An exposed phenylalanine sits on one strand of this binding site, with isoleucines and negatively charged aspartates nearby. It belongs to the target, a DUF2314 domain-containing protein from Rhizobiaceae.

Target sequence: MRFAIDILDEAGNNRIYIGVPLGIAEGKLRVQLKDGEAKFDVHRITDWFQIDQAQPQGRGKLIA

The binder is a nanobody that starts as: EVQLVESGGGLVQPGGSLRLSCAASGFYDGGGLMSWVRQAPGKGLEWVATIIEKVGFIDYVDSVKGRFTISRDNAKKSLYLQMNSLRAEDTAVYYCAAVRFRRFSSGSPGEYRGQGTLVTVSS

The predicted pose of the binder on its target:
């Protein structure tokens, strides 16, 4: 289940990442990206959408 | 207020082509996710394609890969679906859908879908 995840960096800029959420531990979300795994501070996640859902409620659960 | 209006549906023979359009009134900032979904007669909704232009993302359900192309025209505030090599199983009402990221919303963030346009692929 792929999501688009909007992350606020420390400089105050947002960047959108696309990947599969793998879980949350120690305040960080692990995400499988196209080129590898990344971790994001959950407090910096400002928005998200499930990409491939048939019902257009875009903000499903990041973690299954 | 956002309104999505689909057009371009019709009757076409197998192997034919159609181009669907979705006019997005009251909405365009490039910061959202737009998609096409479809509903065949008597079936549930099926995701077809998604574009997230801000990051250059495009993908399709496997059954339409290589036949359908999703695109946007920012100047015309429109979403398109070029459908080639159409098959009977592509018969459905096609809906344009949109979701905004909160940081791009000038109003309430939301999820939007048009009224649909009917595509019939039949001999």
């Amino acid at each position: 289940m792929r999501f688009a995840i909007d992350i606020l960096d420390e400089a105050g800029n947002n960047r959108i990442y696309i990947g599969v959420p793998l879980g949350i531990a120690e305040g960080k979300l692990r995400v499988q990206l196209k080129d590898g795994e990344a971790k994001f501070d959950v407090h910096r996640i400002t928005d998200w959408f499930q990409i491939d859902q048939a019902q257009p409620q875009g903000r499903g659960k990041l973690i299954a | 207020e956002v309104q999505l209006v689909e057009s371009g549906g019709g009757l076409v023979q197998p192997g034919g082509s159609l181009r669907l359009s979705c006019a997005a009134s009251g909405f365009y900032d490039g910061g959202g996710l737009m998609s096409w979904v479809r509903q065949a007669p008597g079936k549930g909704l099926e995701w077809v394609a998604t574009i997230i232009e801000k990051v250059g993302f495009i993908d399709y359900v496997d059954s339409v890969k290589g036949r359908f192309t999703i695109s946007r025209d920012n100047a015309k505030k429109s979403l398109y679906l070029q459908m080639n090599s159409l098959r009977a199983e592509d018969t459905a009402v096609y809906y344009c859908a949109a979701v905004r990221f909160r940081r791009f919303s000038s109003g309430s963030p939301g999820e939007y879908r048009g009224q649909g346009t009917l595509v019939t692929v039949s001999s």

All structures and outcomes here come from computation, and no affinity has been measured.

That phenylalanine is target Phe49. At the start, the binder's CDR3 loop covers it with Val99 and Phe101, while Arg102 and Arg103 of the same loop form salt bridges with target Asp47 and Asp6, respectively. The CDR2 loop lies against target Ile16, Ile18 and Ile51. Every swap is made in the binder, on the best design so far, called the current lead.

Q: Binder Leu33 rests on target Ile51, and Arg100 makes a backbone hydrogen bond to target Arg59. What do L33A and R100L do?

A: They are predicted to improve binding, and this design becomes the current lead. Ala33 meets target Phe49, and Leu100 keeps the backbone bond. Removing a positive charge near target Arg59 may contribute, though neither swap is tested alone.

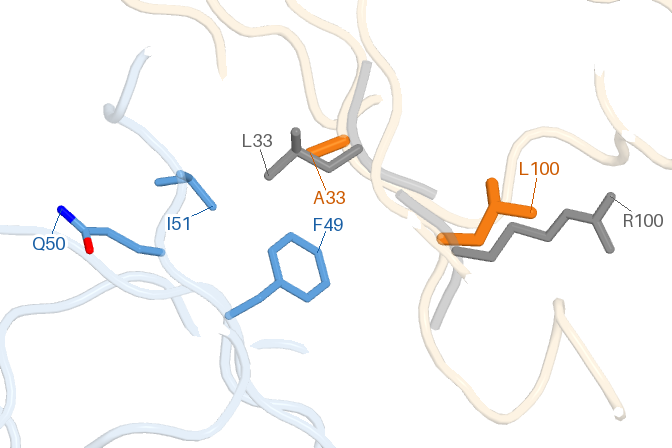
L33A and R100L near target Phe49 and Ile51, with old side chains gray, new ones orange and target residues blue. Dashes in these pictures mark polar contacts in a single prediction; only those that persist from model to model count as bonds in the text.

Q: Binder Val99 touches target Phe49 and Pro56, while Arg103 pairs with target Asp6 and touches Asn14. How do V99L and R103Y fare?

A: The pair is expected to hurt. Leu99 retains only target Phe49, and Tyr103 only target Asn14. A neutral tyrosine cannot replace the salt bridge, which is a likely cost.

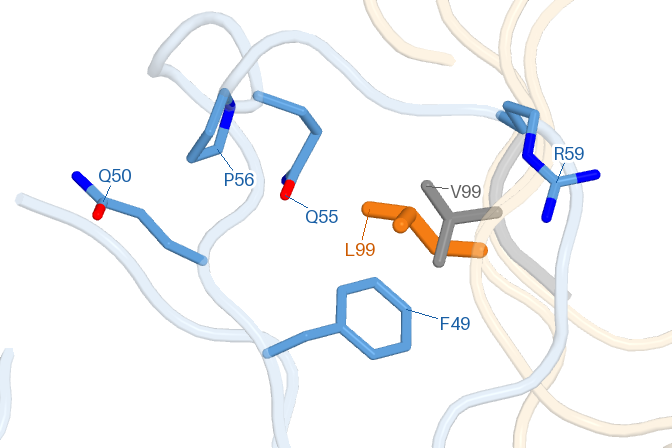
V99L beside target Phe49 and Pro56.

Q: Binder Val99 still sits on target Phe49 and, like Glu111, touches target Pro56. What about V99R with E111V?

A: This design is predicted to strengthen binding and takes over as the current lead. Arg99 stays on target Phe49 and adds a salt bridge to Asp47, while Val111 remains on target Pro56. Arginine plausibly suits this spot because its hydrocarbon stem can cover a ring while its tip reaches an acid.

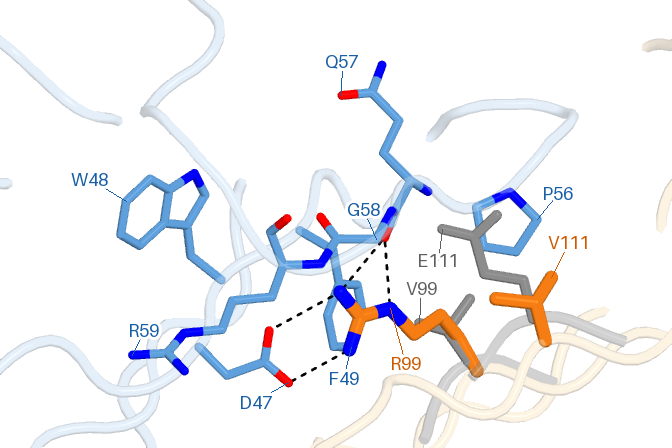
V99R and E111V with target Asp47, Phe49 and Pro56.

Q: Binder Val55 lies against target Ile16 and Ile18, and Arg103 pairs with target Asp6. What follows from V55F and R103Y?

A: They are predicted to weaken binding greatly. The binder cannot be placed reliably, so there are no new contacts to interpret. Losing the charge at 103 and adding bulk at 55 are both possible causes.

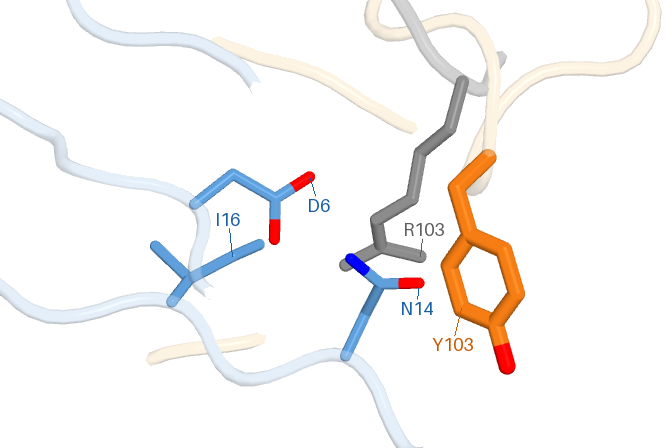
R103Y, overlaid on the earlier design's pose, near target Asp6, Asn14 and Ile16.

Q: Binder Leu100 only grazes target Asp47, and Val111 rests on target Pro56. What happens with L100R and V111G?

A: These swaps are expected to hurt badly. The binder shifts, Arg100 still hardly reaches target Asp47, and Gly111 leaves Pro56 to skim target Leu62 and Ile63. Glycine, flexible and lacking a side chain, may remove a support for the loop.

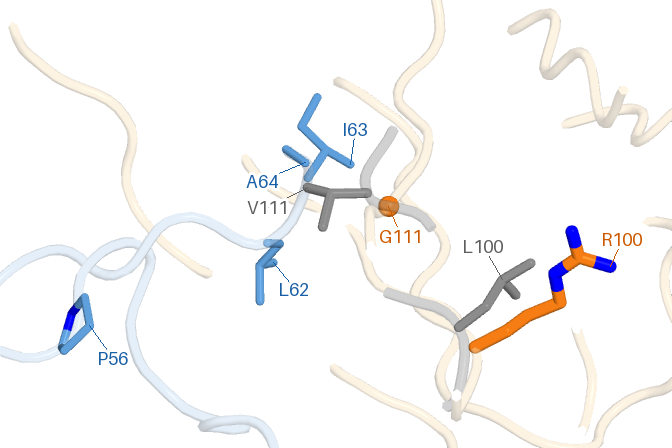
V111G and L100R, with target Pro56, Leu62 and Ile63.

Q: Binder Thr50 contacts target Ile51, and Arg99 spans target Asp47 and Phe49. How do T50S and R99K compare?

A: They are predicted to impair binding. Ser50, a methyl group smaller, scarcely meets target Ile51. Lys99 keeps target Phe49 but trades the salt bridge for a hydrogen bond to the backbone of target Gln50. Positive charge alone seems insufficient to reproduce arginine's fit.

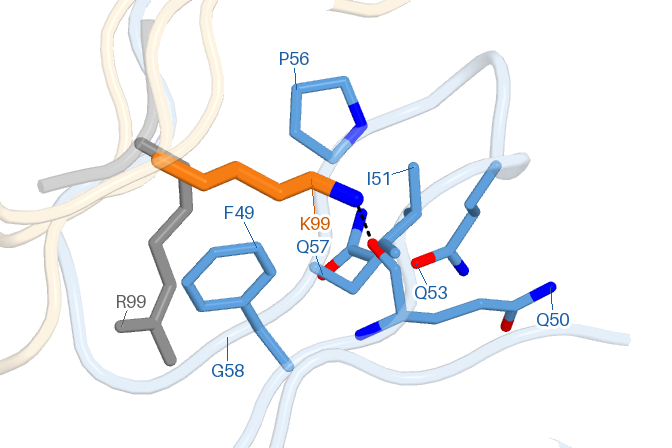
R99K near target Phe49 and Gln50.

Q: Binder Thr50 and Val55 touch the target's isoleucines, the first at Ile51 and the second at Ile16 and Ile18. What do T50W and V55I bring?

A: They are predicted to weaken binding sharply. Both keep their partners, but binder Ile52 loses target Ile51, and binder Asp59 no longer packs against target Arg2. The large tryptophan may be crowding its neighbors.

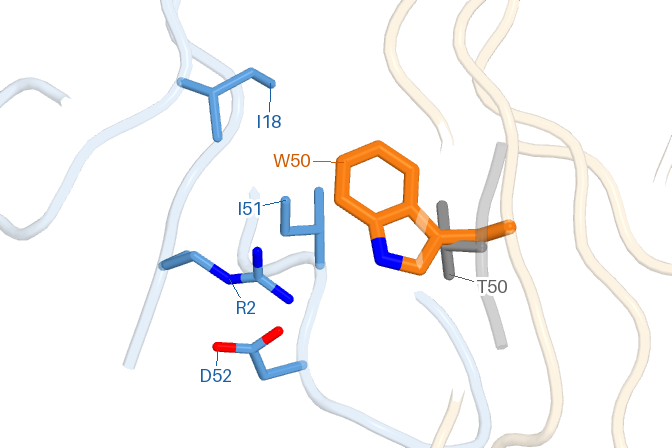
T50W among target Arg2, Ile18 and Ile51.

Q: Binder Arg99 engages target Asp47 and Phe49, and Val111 meets target Pro56. What is the effect of R99V and V111D?

A: The combination is expected to hurt. Val99 keeps only target Phe49, while Asp111 exchanges target Pro56 for a salt bridge with Arg59. The new charge pair apparently does not repay what is lost.

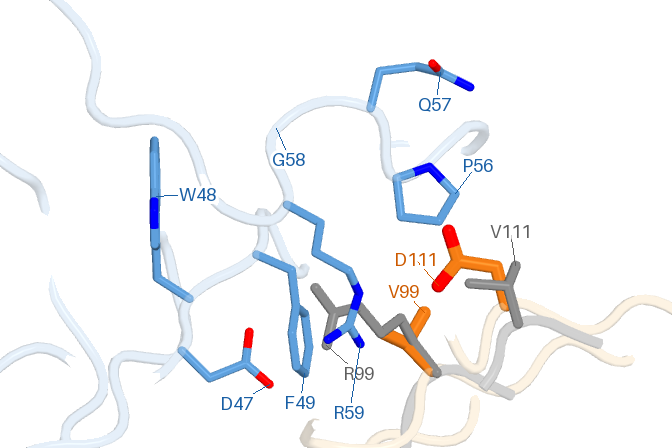
R99V and V111D with target Asp47, Phe49, Pro56 and Arg59.

Q: Binder Arg99 and Arg102 both pair with target Asp47. What do R99V and R102Y change?

A: They are predicted to impair binding severely. Val99 touches target Phe49 and Pro56, and Tyr102 reaches target Lys61 while keeping a backbone bond to Asp47. Neither can balance that aspartate's charge, which probably explains much of the drop.

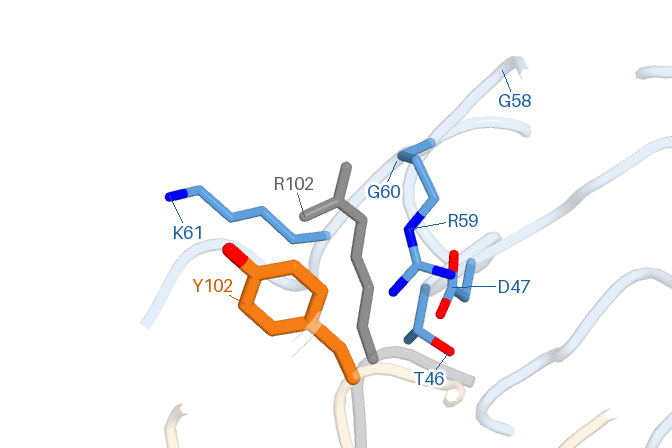
R102Y beside target Asp47 and Lys61.

Q: Binder Arg103 lies along target Asp6 and Asn14, whereas Pro109 just brushes target Arg59. How does a design with R103A and P109I do?

A: The swaps are expected to hurt a great deal. Ala103 hardly reaches its old partners, and Ile109 grazes target Gly60 and Lys61. The binder shifts, and its Phe101 loses target Asp6 and Asp47. The missing salt bridge may have helped position the whole loop.

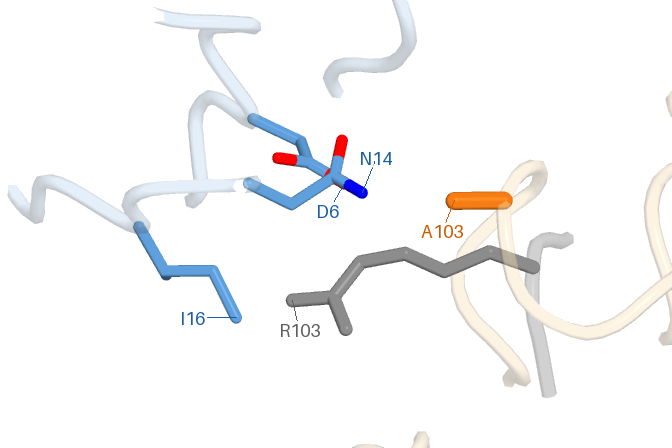
R103A near target Asp6 and Asn14.

Q: Binder Phe57 covers target Ile18 and Ile51, and Arg99 contacts target Asp47 and Phe49. What comes of F57M and R99T?

A: Binding is predicted to weaken greatly. Met57 keeps both isoleucines, and Thr99 keeps target Phe49 without the salt bridge. That is the visible loss, although methionine may also fit less snugly than a ring.

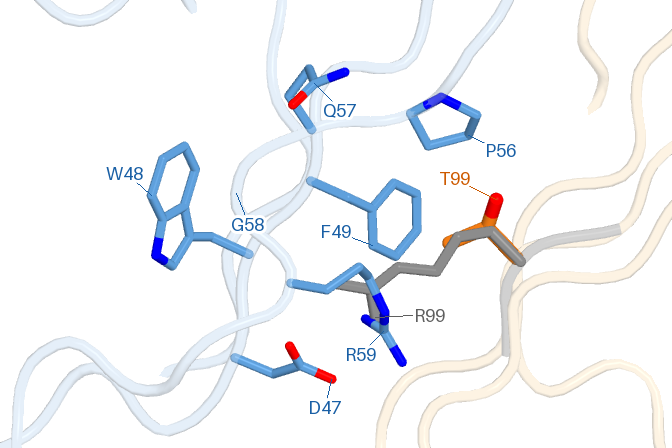
R99T with target Asp47 and Phe49.

Q: Binder Pro109 lightly touches target Arg59, and Val111 sits on target Pro56. What if the swaps are P109D and V111D?

A: They are predicted to impair binding. Both aspartates merely skim target Arg59. Binder Arg99 now lies against that like-charged residue and loses its bridge to target Asp47, perhaps drawn away by the new acids.

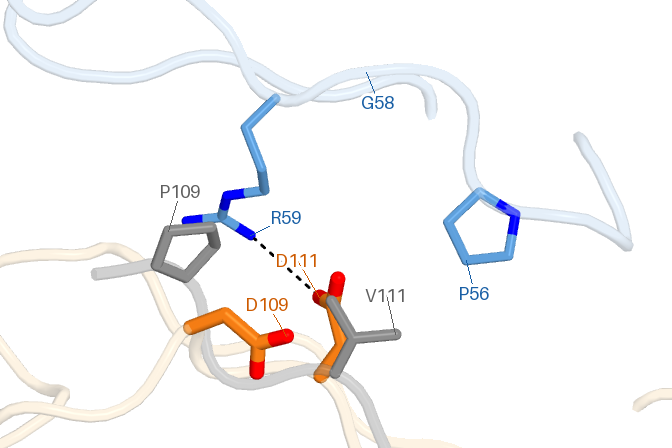
P109D and V111D near target Pro56 and Arg59.

Q: Binder Phe101 nestles among target Ala4, Asp6, Ile16, Asp47 and Phe49, and Arg102 pairs with target Asp47. What do F101L and R102L do?

A: They are expected to hurt. Leu101 reaches only target Ile16. Leu102 keeps its packing and backbone bond with target Asp47 but has no charge to offer. Reduced coverage and the lost salt bridge could both matter.

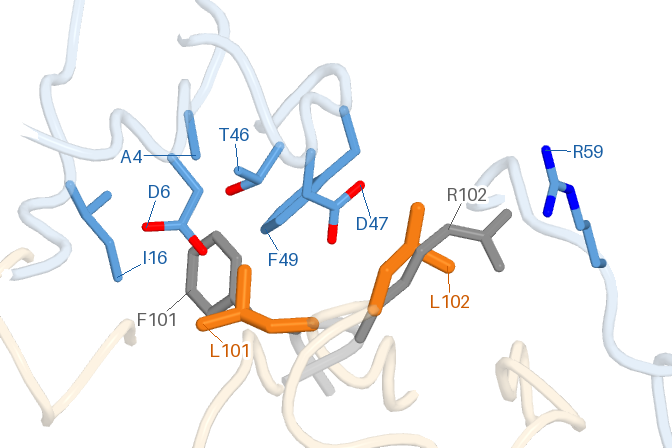
F101L and R102L with target Ile16, Asp47 and Phe49.

Q: With binder Phe101 and Arg102 making those same contacts in the current lead, how about F101I and R102N?

A: This pair is predicted to impair binding greatly, and no dependable arrangement of the complex emerges. The ring and the charge are again gone, but contacts cannot explain why this fares worse than the leucines.

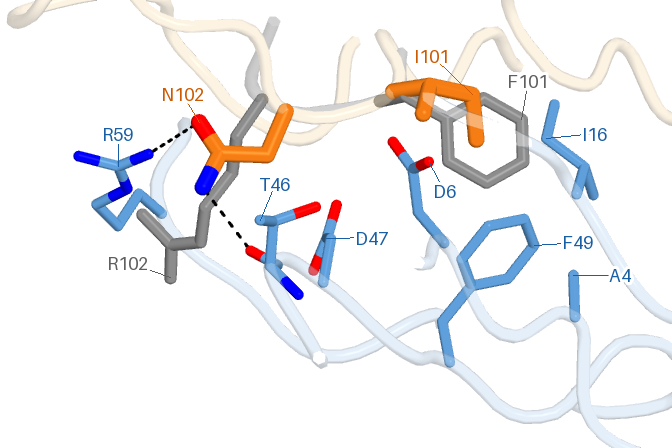
F101I and R102N, with target Ala4, Ile16, Asp47 and Phe49.

Q: Binder Arg102 and Arg103 form salt bridges to target Asp47 and Asp6. Where do R102A and R103H leave the design?

A: They are predicted to weaken binding substantially. Ala102 keeps just the backbone bond to target Asp47. His103 touches target Asn14 and hydrogen-bonds to Asp6, but a mostly neutral histidine seems a poor substitute when both salt bridges are gone.

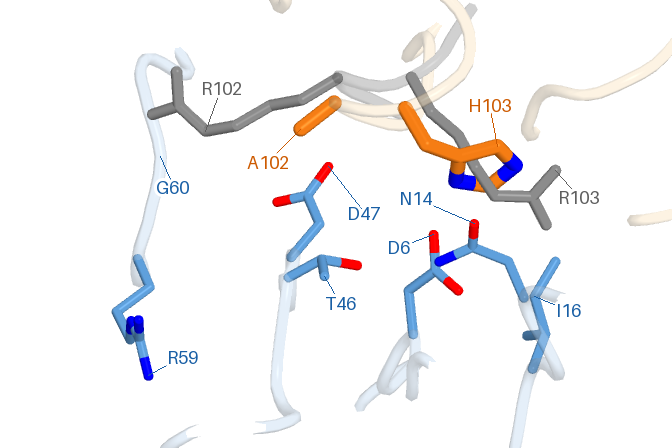
R102A and R103H near target Asp6, Asn14 and Asp47.

Q: Binder Asp59 pairs with target Arg2, and Arg99 with target Asp47. What results from D59E and R99W?

A: The swaps are expected to hurt considerably. Glu59 preserves its salt bridge, while Trp99 lies on target Phe49 and Pro56 without one. Suspicion therefore falls on position 99, where a larger surface seems not to replace charge.

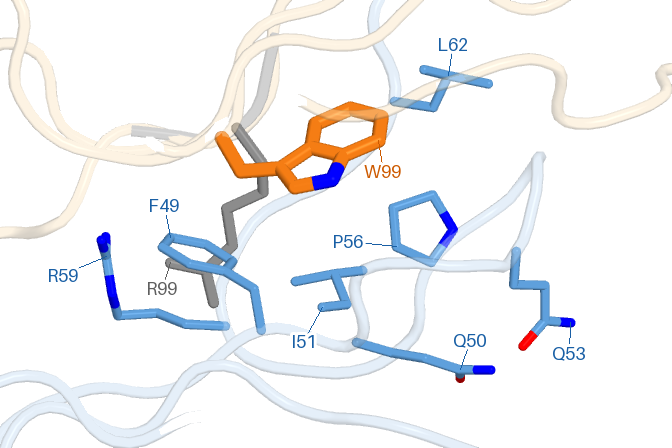
R99W beside target Phe49 and Pro56.

Q: Binder Gly30 has no lasting contact with the target, and Val111 touches target Pro56. How do G30S and V111D perform?

A: They are predicted to weaken binding. Ser30 also finds no steady partner. Asp111 keeps target Pro56 and pairs with Arg59, yet binder Arg99 again loses its bridge to target Asp47. An acid at 111 may disturb that arginine.

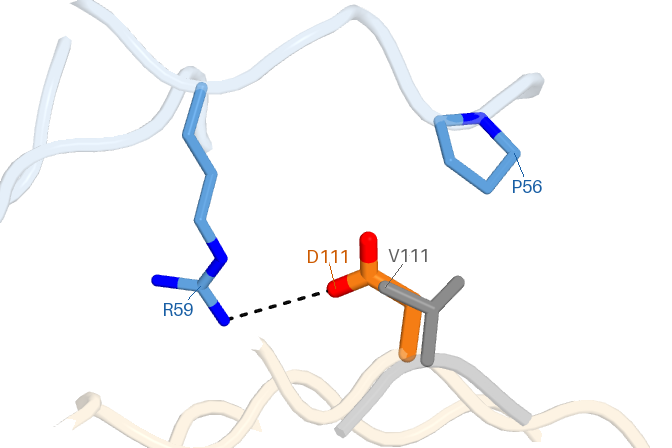
V111D with target Pro56 and Arg59.

Q: Binder Phe57 rests on target Ile18 and Ile51, and Arg99 meets target Asp47 and Phe49. What about F57M with R99Y?

A: Together they are expected to hurt severely. The modelled placement is too uncertain to supply an explanation, though tyrosine cannot form arginine's salt bridge.

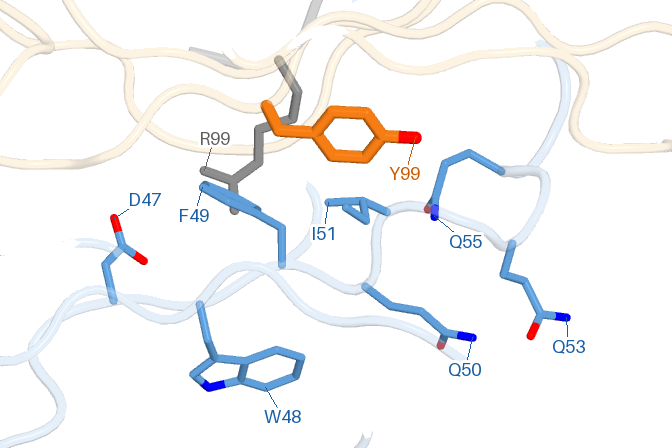
R99Y, with target Asp47 and Phe49.

Q: Binder Ile52 contacts target Ile51, and Pro109 brushes target Arg59. What do I52V and P109D do?

A: They are predicted to improve binding, making this the current lead. Val52 touches target Ile18 as well as Ile51, and Asp109 has no steady partner. Binder Lys54 gains target Ile16, and Thr50 hydrogen-bonds to the backbone of target Ile51, though Phe101 loses target Asp47. The smaller valine may let CDR2 settle closer, but the two swaps cannot be separated.

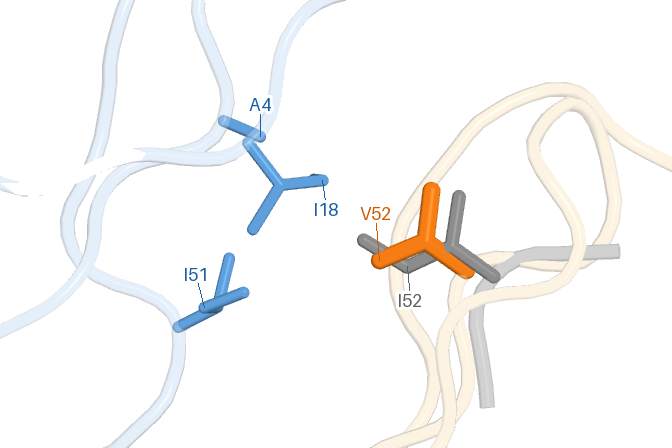
I52V near target Ala4, Ile18 and Ile51.

This last design is the best overall. It carries L33A, I52V, V99R, R100L, P109D and E111V, which together are predicted to strengthen binding greatly over the start, with moderate confidence in the modelled interface.

Final sequence: EVQLVESGGGLVQPGGSLRLSCAASGFYDGGGAMSWVRQAPGKGLEWVATIVEKVGFIDYVDSVKGRFTISRDNAKKSLYLQMNSLRAEDTAVYYCAARLFRRFSSGSDGVYRGQGTLVTVSS

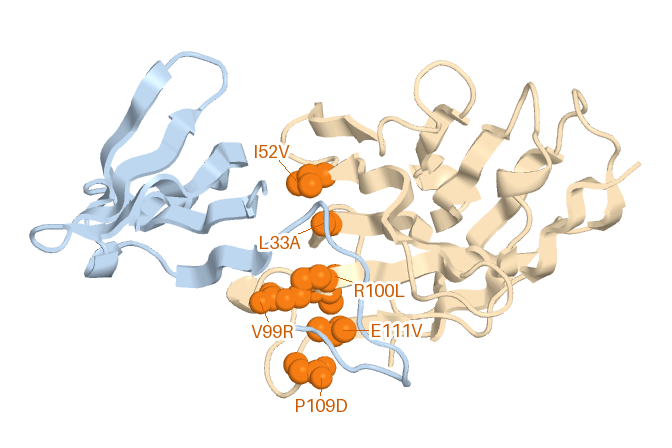
The whole final complex, with the target pale blue, the binder pale orange and side chains that differ from the start as orange spheres.

The predictions favor a binder that covers this target's hydrophobic strands while pairing with the acids beside them. In CDR3, that means arginines at 99 and 102 for target Asp47, arginine at 103 for target Asp6, and phenylalanine at 101 across target Ala4, Ile16 and Phe49. Valine at 111 is preferred to glycine or aspartate. In CDR2, compact side chains at 50, 52 and 55 join Phe57 on the target's isoleucines, and an acid at 59 meets target Arg2.

The predictions disfavor giving up any of those arginines, adding bulky rings at binder positions 50 or 55, and pairing with target Arg59 at the expense of Asp47. Because the swaps all come in pairs, these preferences are inferences, firmest where different designs agree, as they do on the salt bridges to the target's aspartates.